Target, the ribonuclease P protein component from Halorhodospira: MSADERFPRGARLLRRREFEGVLRAPEWRTANRYFRVSARQNQCGRPRLGLAVPKRVLRLAIQRHRVKRIIRESFRVRQGGLPDHDFVVGVRGAVAEADNATLFSALEELWAHARGRPCDGS
Binder at the start, an antibody Fv with heavy chain (HC) and light chain (LC): VH: EVQLVESGAEVKKPGSSVKVSCMASGGSFRGYEFSWVRQAPGQGLEWMGGINTGLGRANYAQKFQGRVTITADASTSTVYMELSSLRSEDTAVYYCARINWLVVGDNITSVIDVWGQGTTVTVSS VL: QSALTQPASLSGSPGQSITISCSGSSSKDIDWDEVSWYQQHPGKAPKLIIYDVDKRPSGVSDRLSGSKSGTTASLTISGLQAEDEADYYCSSEASDGGYVFGGGTKLTVL

Predicted starting complex, target first:
């Protein structure tokens, strides 16, 4: 596993105000059937990830753990190509009945879109 | 601040098509979702479909699948809805609407925060 | 037929409180925790008045409040005024990303 594929604590949005800041004032955002992504440039020198996987969408803890794991794993693998943004990934109701391959493909579509974004000045 | 300005009223014959435009001004367009909602005379609101302007992907209500096409042009900040094979029951006011994502706790909720003024489409022989 | 059921009409006197209901089944296509309400005056576009069940956008009177219980959402208007005479729609985002509207309630202030 390359250093770019590790997922340390520094790659996570741990504070509520950081999480809310991305959602309240995103510089860009996009969505597909399964996920929403809001993003904002950071001053941390790396991409970071926050998750919005509420009980209202996924009632069982095991469902939430599964989807969170898929999002984190997808981000971990792709983070070397992402801009230095804070990313908040939210789920839509369709995730509950989708298989893992579908969810990974949906996330890859969003990461590919994110790779086209310039850092700074935009 | 954001305003949605729709194209003018249309009178159409059965079997034809109509294309309504919706220009967003005074705010962000890219990455926002936009919906089309219609209202027949004396009736309620009916969601027809929407588009995410980031990916350019549209989704449609099952009732309209195959007859409606929603597109976006980021260079003019304009969303379009085209409805084909018009029937008399398609007589309605057609609203464009912007979807905003609001923060509630640790969740993101979607609302329609801005509506266009509506475009009257009349289908008569 | 809408999946969200509202009374077709209601009336109240100035100064009274009135509650508009919005109900349906526990359909997997409806997110009851994210119900919104829209107000539409005659000849005008709808306007967002309540989101996420009970939140008011900036500029919306505190006479308007929302609540829910089970698969029923409610909009309460206290201190009725003539300007409250309008059509009211509940709405929710469906699990597939589409939107559903209630059939609407015509509120008359007598």
């Amino acid at each position: 596993m390359s250093a770019d594929e590790r997922f340390p604590r520094g790659a996570r949005l741990l504070r509520r105000r950081e999480f809310e800041g991305v959602l309240r004032a995103p510089e860009w955002r996009t969505a597909n059937r399964y996920f929403r992504v809001s993003a904002r440039q950071n001053q941390c020198g790396r991409p970071r990830l926050g998750l919005a996987v509420p009980k209202r969408v996924l009632r069982l803890a095991i469902q939430r753990h599964r989807v969170k794991r898929i999002i984190r794993e997808s981000f971990r693998v792709r983070q070397g190509g992402l801009p230095d943004h804070d990313f908040v990934v939210g789920v839509r109701g369709a995730v509950a009945e989708a298989d893992n391959a579908t969810l990974f493909s949906a996330l890859e579509e969003l990461w590919a879109h994110a790779r086209g974004r310039p850092c700074d000045g935009s | 601040e954001v305003q949605l300005v729709e194209s003018g009223a249309e009178v159409k014959k059965p079997g034809s098509s109509v294309k309504v435009s919706c220009m967003a001004s005074g705010g962000s367009f890219r990455g926002y979702e936009f919906s089309w909602v219609r209202q027949a005379p004396g009736q309620g609101l009916e969601w027809m479909g929407g588009i995410n302007t980031g990916l350019g992907r549209a989704n449609y209500a099952q009732k309209f699948q195959g007859r409606v096409t929603i597109t976006a042009d980021a260079s003019t900040s304009t969303v379009y809805m085209e409805l084909s094979s018009l029937r008399s029951e398609d007589t309605a006011v057609y609203y464009c609407a912007r979807i905003n994502w609001l923060v509630v706790g640790d969740n993101i909720t979607s609302v329609i925060d801005v509506w266009g003024q509506g475009t009257t489409v009349t289908v008569s022989s | 037929q809408s999946a969200l059921t509202q009374p077709a009409s209601l009336s109240g006197s100035p100064g009274q409180s009135i509650t508009i209901s919005c109900s349906g089944s526990s359909s997997k296509d409806i997110d009851w925790d994210e119900v919104s309400w829209y107000q539409q005056h005659p000849g005008k576009a709808p306007k967002l008045i309540i989101y996420d069940v009970d939140k008011r956008p900036s500029g919306v009177s505190d006479r308007l409040s929302g609540s829910k219980s089970g698969t029923t959402a409610s909009l309460t208007i206290s201190g009725l005024q003539a300007e409250d005479e309008a059509d009211y729609y509940c709405s929710s985002e469906a699990s597939d990303g589409g939107y559903v509207f209630g059939g609407g309630t015509k509120l008359t202030v007598l």

Every structure and outcome below is computed, inferred from how a model scores the interface; nothing is measured, and whether any design really binds is unknown. Residues are numbered sequentially along each chain shown. Binder residues carry HC or LC; the others belong to the target.

This protein is the partner of the RNA in ribonuclease P, the enzyme that trims precursor tRNAs. The modelled site joins a helix (R16 to R24), neighbouring strands (E27 to A31, R36 to S38, V88 to V91) and loops around P54 and R56. It is rich in arginine, with a greasy patch at L23, A52 and V88. At the start, HC W101 packs on R29, A31 and R36, and HC I108 on L23, R36 and A52. Acidic side chains face the arginines: HC E33 pairs with R92, LC D52 with R56, and LC E93 with R36 and R92.

Each mutation is tried on the working design, the best one so far.

## Trial 1: HC I108

HC I108, in CDR-H3, packs on target L23, R36 and A52, and its backbone hydrogen-bonds to R36. What does the slightly smaller I108→V do?

Prediction: the design is far inferior by the score, so I108 stays. The model finds no placement of the valine variant that it trusts, so there are no new contacts to compare. Valine is still greasy but one carbon shorter, so it may fill the patch less well.

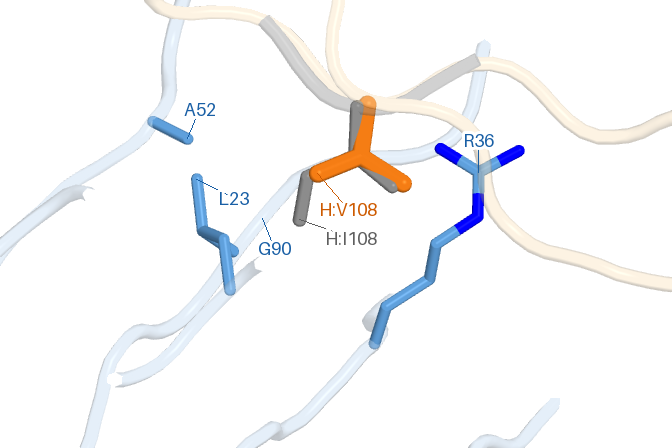
Close-up of HC I108→V, with the old side chain in gray, the new one in orange and target residues L23, R36, A52 and G90 in blue. The close-ups each come from a single predicted structure, whose polar contacts are dashed; the text goes by what most predictions agree on, which may be fewer bonds.

## Trial 2: HC G54 and LC A94

HC G54, in CDR-H2, lies near target T30 and H113 without firm contact. LC A94, in CDR-L3, has no lasting contact. What happens with HC G54→S / LC A94→L?

Prediction: the modelled interface improves, and both mutations enter the working design. HC S54 now packs on W28, and the backbone of LC L94 hydrogen-bonds to R92. Elsewhere, the HC D106 side chain gains a hydrogen bond to the backbone of K55, while the HC G105 backbone loses its bond to R16. New contacts at both sites fit the gain, but the pair was tried together, so neither mutation can claim it.

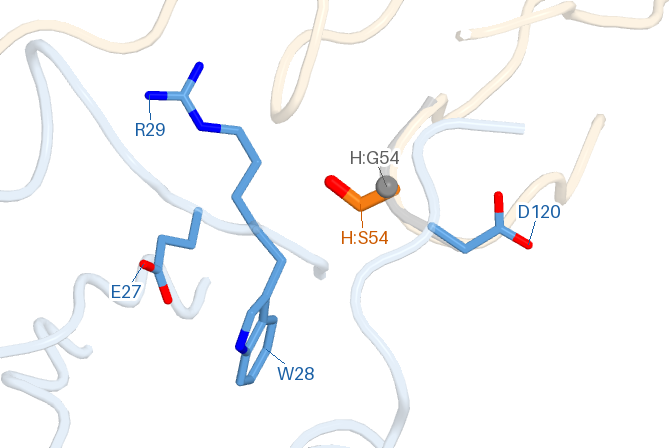
Close-up of HC G54→S, the old binder laid onto the new pose, with target residues E27, W28, R29 and D120.

## Trial 3: HC I108 again

The working design now carries HC S54 and LC L94. HC I108 packs on target L23 and A52, with its backbone still bonded to R36. Does I108→V fare differently in this setting?

Prediction: it does not; binding is again predicted to weaken greatly, and I108 is kept. Once more the model offers no reliable position for the valine. The repeat fits the idea that this pocket needs isoleucine's full size, though without a trusted pose that remains an inference.

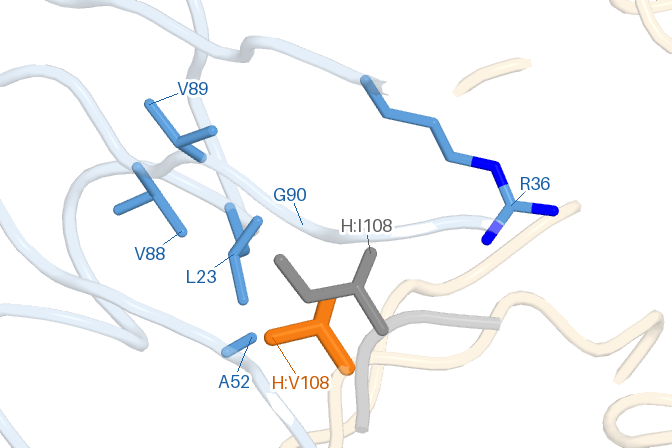
Close-up of HC I108→V in the working design, with target residues L23, R36, A52, V88, V89 and G90.

## Trial 4: HC G31 and HC I99

HC G31, in CDR-H1, sits close to target P26, E27, W28 and R29. HC I99, in CDR-H3, lies near R29. Neither makes a firm contact. What does G31→D / I99→M bring?

Prediction: a loss, and the working design is unchanged. D31 packs on W28, bonds through its backbone to R29 and forms a salt bridge with R117, while M99 stays loosely beside R29. But the whole pose shifts: HC Y32 loses its side-chain hydrogen bond to the backbone of R24, and HC S54 gives up W28 for a hydrogen bond to T30. The new charge pair may not repay that rearrangement, and the two mutations cannot be separated.

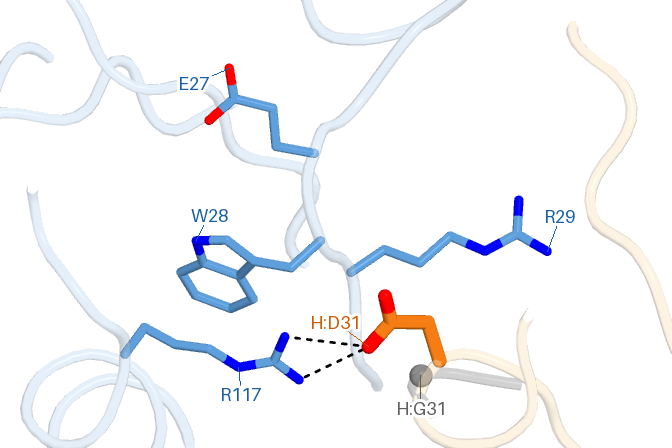
Close-up of HC G31→D, the old binder laid onto the new pose, with target residues E27, W28, R29 and R117.

## Trial 5: HC F29 and HC N52

HC F29, in CDR-H1, has no steady target contact. The side chain of HC N52, in CDR-H2, hydrogen-bonds to the backbone of target R29. How does F29→Y / N52→L score?

Prediction: the modelled interface deteriorates sharply, and neither mutation is kept. No trustworthy pose emerges. Leucine's side chain cannot form the hydrogen bond that asparagine makes, which may be part of the cause; the share due to F29→Y is unknown.

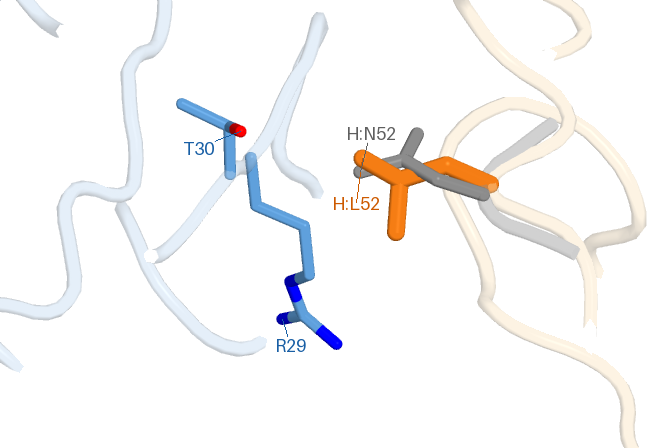
Close-up of HC N52→L, the variant laid onto the earlier design's pose, with target residues R29 and T30.

## Trial 6: HC S54

HC S54, in CDR-H2, packs on target W28. Would another polar residue, S54→N, serve as well?

Prediction: a large loss, so serine remains. The model gives no dependable position for N54. Both side chains are polar, but asparagine is bulkier, so size is a plausible reason.

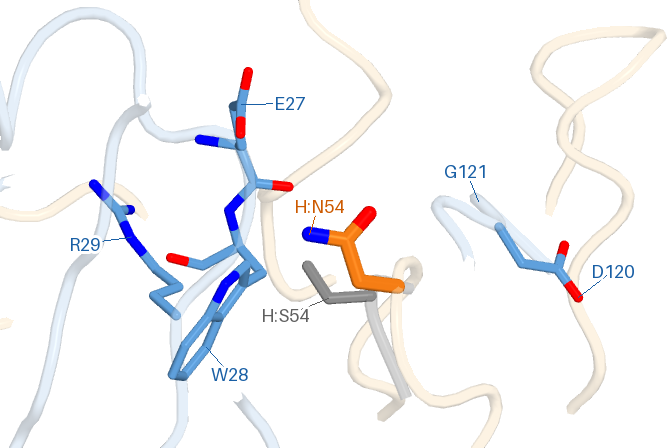
Close-up of HC S54→N, the variant laid onto the earlier design's pose, with target residues E27, W28, R29, D120 and G121.

## Trial 7: HC G31 and LC S95

HC G31 still lies close to target P26 through R29. LC S95, in CDR-L3, hydrogen-bonds through its backbone to R92. What follows from HC G31→V / LC S95→D?

Prediction: the result is much inferior by the score, and both original residues stay. Again there is no pose to rely on. Valine adds bulk where glycine has no side chain, which may crowd the spot, but the effect of LC D95 cannot be told apart.

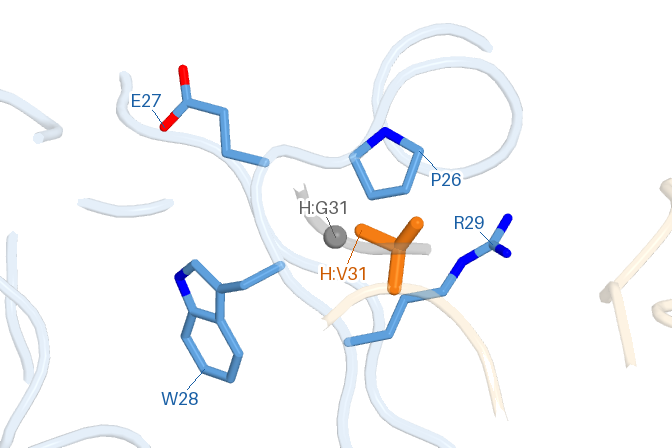
Close-up of HC G31→V, with target residues P26, E27, W28 and R29.

## Trial 8: HC E33

HC E33, in CDR-H1, paired with target R92 at the start but has no steady contact in the working design. What does the shorter acid do in E33→D?

Prediction: the design is superior by the score, and D33 joins the working design. D33 itself only comes near R29. The clearer changes are around it: the HC S54 side chain and the HC I99 backbone each gain a hydrogen bond to R29, and HC W101 now packs on L23. Aspartate keeps the negative charge in a smaller side chain, which may let the neighbours settle better.

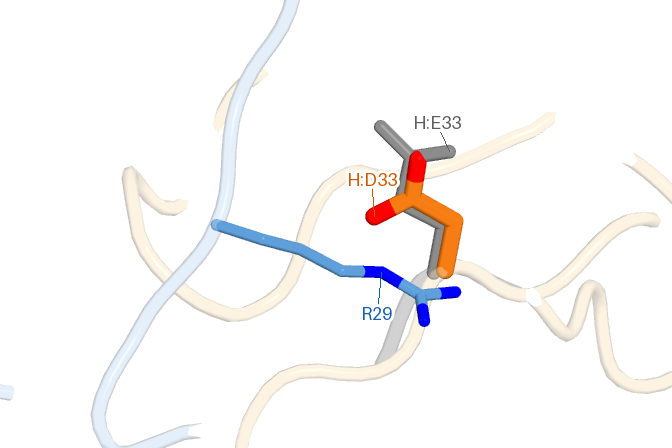
Close-up of HC E33→D, with target residue R29.

## Trial 9: HC S28 and HC G105

HC S28, in CDR-H1, has no steady contact. HC G105, in CDR-H3, lies near target R16. How does S28→N / G105→D score?

Prediction: binding is predicted to weaken, and both mutations are dropped. The N28 side chain hydrogen-bonds to the backbone of R24, and the light chain gains contacts at G93 and R33. D105, however, ends up loosely beside P54, while HC V103 loses its packing on F19 and E20, and HC D106 its packing on P54. That lost packing may outweigh the gains.

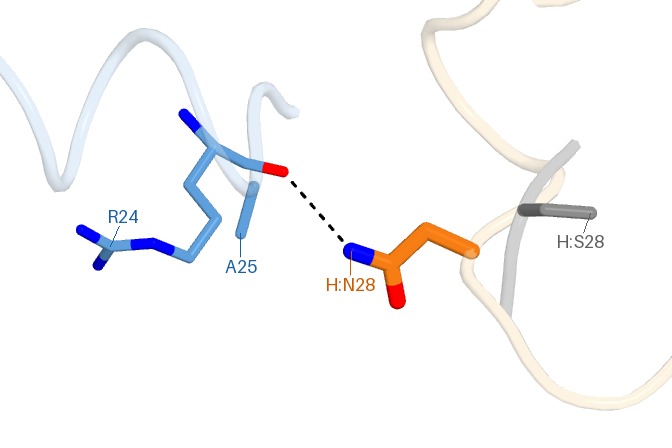
Close-up of HC S28→N, with target residues R24 and A25.

## Trial 10: HC S28 alone

Now S28→N is made without the change at HC G105. What is asparagine worth by itself?

Prediction: the score hardly moves, and serine stays for now. N28 again bonds to the backbone of target R24, and LC D31 to the backbone of G93, but HC Y32 no longer packs on R29, and LC K55 sits close to R56, like charge near like. Gains and losses may roughly cancel. Beside trial 9, this suggests that G105→D accounts for the loss there.

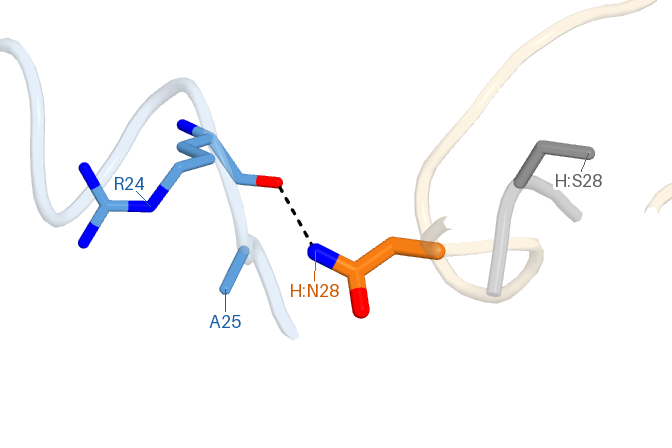
Close-up of HC S28→N on its own, with target residues R24 and A25.

## Trial 11: HC S28 and HC V103

HC V103, in CDR-H3, packs on target R16, F19, E20 and L23, and its backbone hydrogen-bonds to R16. What happens when S28→N is joined by V103→L?

Prediction: a gain, and both mutations are carried forward. N28 makes its familiar bond to the backbone of R24. L103 keeps the backbone bond to R16 and the packing on R16 and F19, but not that on E20 and L23. Since S28→N alone changes little, the leucine probably matters, alone or in concert with N28. The contact list, shorter at this position, does not explain why.

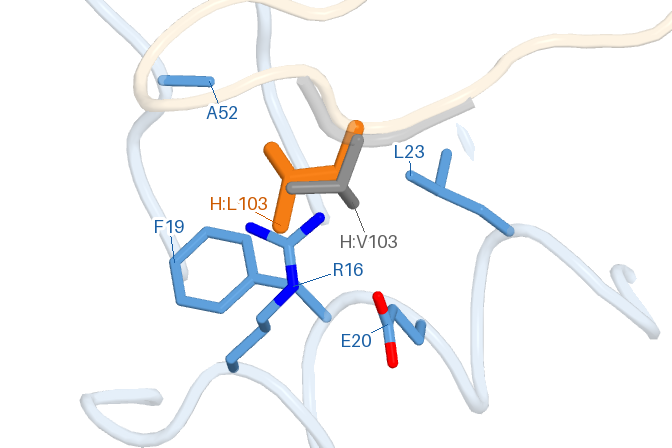
Close-up of HC V103→L, with target residues R16, F19, E20, L23 and A52.

## Trial 12: HC L103 and HC S110

HC L103 packs on target R16 and F19. HC S110, also in CDR-H3, sits near R36 without firm contact. What does L103→G / S110→L do?

Prediction: the modelled interface deteriorates badly, and the working design stands. No credible pose is found. Glycine removes the greasy side chain at 103, a likely contributor, though S110→L may also do harm.

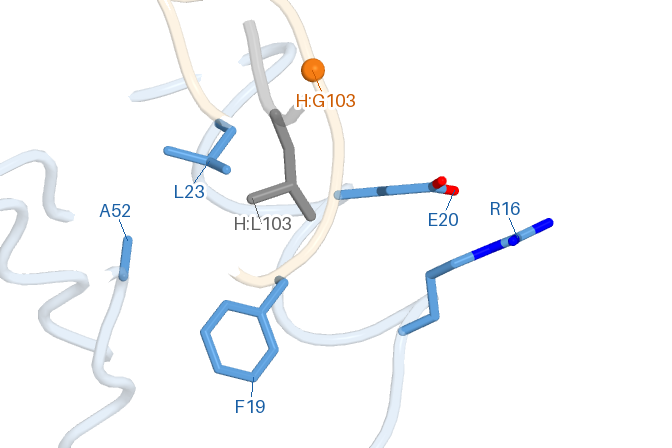
Close-up of HC L103→G, with target residues R16, F19, E20, L23 and A52.

## Trial 13: HC S54 and HC I108

HC S54 packs on target W28, and its side chain bonds to the backbone of R29. HC I108 packs on L23, A52 and V88, with its backbone bonded to R36. How does S54→A / I108→T fare?

Prediction: far inferior by the score, so both residues stay. A54 keeps W28 but loses the side-chain bond to R29. T108 keeps L23 and the backbone bond, but not A52 or V88, and HC W101 loses L23 and S38. Threonine brings a polar group to a greasy patch, which may be costly, though the two mutations are not separated.

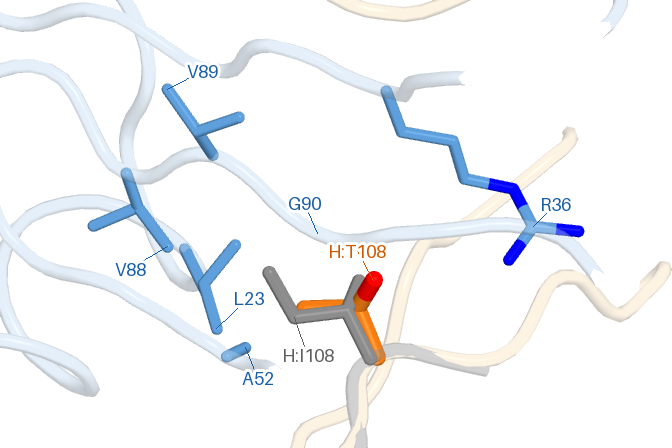
Close-up of HC I108→T, with target residues L23, R36, A52, V88, V89 and G90.

## Trial 14: HC S110

HC S110 is near the positively charged target R36. Does the acidic S110→D help?

Prediction: binding is predicted to weaken greatly, and serine is kept. D110 does form a salt bridge with R36, and LC E34 gains one with R56. The contacts therefore do not explain the loss; a matching charge is evidently no guarantee of a better score.

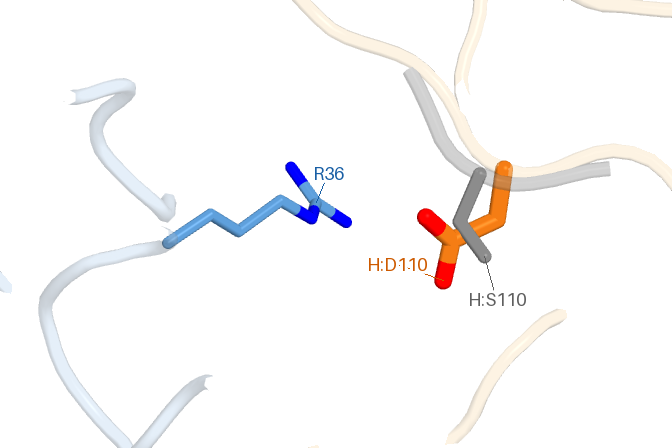
Close-up of HC S110→D, with target residue R36.

## Trial 15: HC Y32 and LC D33

The HC Y32 side chain, in CDR-H1, bonds to the backbone of target R24 and packs on P26 and R29. LC D33, in CDR-L1, packs on R56 and contacts it through a salt bridge and a backbone hydrogen bond. What does HC Y32→F / LC D33→L cost or gain?

Prediction: about level, so neither mutation is adopted. F32 keeps only P26. L33 loses the salt bridge but keeps the backbone bond and packing on R56, and adds V57. The retained greasy contacts may offset the lost polar ones, but the pair could also hide opposite effects.

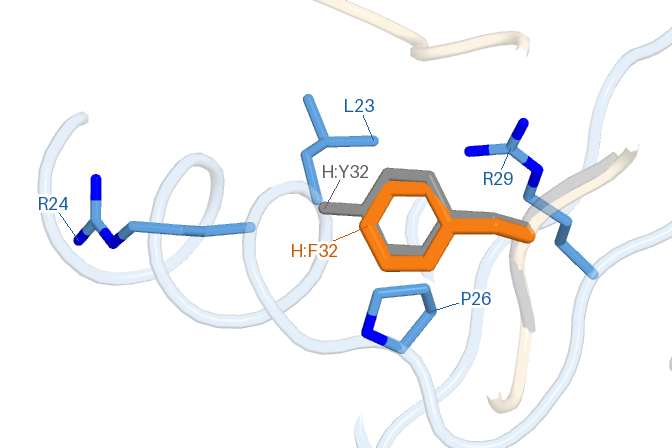
Close-up of HC Y32→F, with target residues L23, R24, P26 and R29.

## Trial 16: HC G105 and HC I108

HC G105 lies near target R16, and HC I108 fills the patch at L23, A52 and V88. How does G105→Y / I108→T score?

Prediction: a large loss, with neither mutation kept. The Y105 backbone bonds to R16, but T108 again misses A52 and V88, HC W101 loses L23 and S38, and HC D106 loses its bond to the K55 backbone. Poorer filling of the greasy patch is a plausible cause, with the share due to Y105 unresolved.

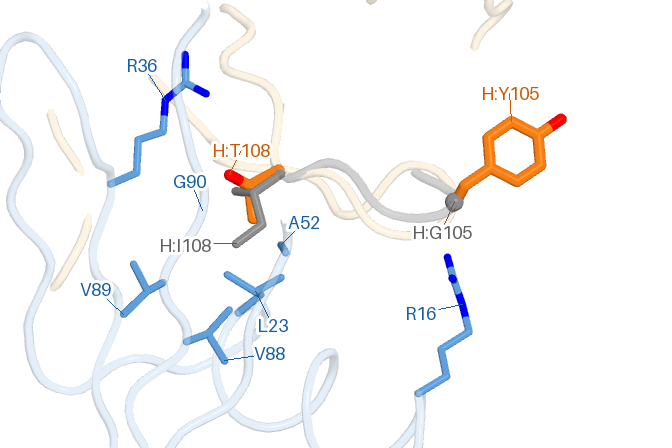
Close-up of HC I108→T and HC G105→Y, with target residues R16, L23, R36, A52, V88, V89 and G90.

## The best design

The best design is the one from trial 11, carrying HC S28→N / E33→D / G54→S / V103→L and LC A94→L. It is far superior to the start by the score, and its modelled interface is confident.

Best design: VH: EVQLVESGAEVKKPGSSVKVSCMASGGNFRGYDFSWVRQAPGQGLEWMGGINTSLGRANYAQKFQGRVTITADASTSTVYMELSSLRSEDTAVYYCARINWLLVGDNITSVIDVWGQGTTVTVSS VL: QSALTQPASLSGSPGQSITISCSGSSSKDIDWDEVSWYQQHPGKAPKLIIYDVDKRPSGVSDRLSGSKSGTTASLTISGLQAEDEADYYCSSELSDGGYVFGGGTKLTVL

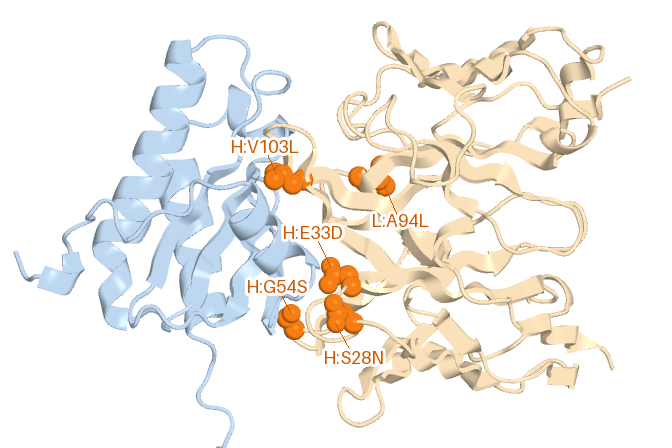
The whole final complex, with the target pale blue, the binder pale orange and the side chains that differ from the start as orange spheres.

## What this target wants from a binder

The predictions favor a greasy core in CDR-H3. HC 108 should stay isoleucine: valine scores far worse twice, and threonine does so in two pairs. HC W101, never varied, spans L23, R29 to A31 and R36 to S38. At HC 103, leucine is favored, with some doubt because it arrived with N28, and glycine appears in a much poorer pair.

Around R29, small and polar suits best. HC 54 favors serine over the larger asparagine; alanine and glycine are less certain, having been tested only in pairs. HC N52 reaches the R29 backbone and is best left alone. HC 33 favors aspartate over glutamate. HC 31 is best kept as glycine, since aspartate and valine both appear in losing pairs. N28 is harmless alone and part of the best design.

The arginines call for acids, but only in the right places. LC D52 and LC E93 meet R56, R36 and R92 in the final model, whereas an acid at HC 110 scores far worse despite pairing with R36. LC D33 may be more tolerant. Avoid trimming or adding polarity at HC 108, adding bulk at HC 54, and putting aspartate at HC 105, where glycine looks safer.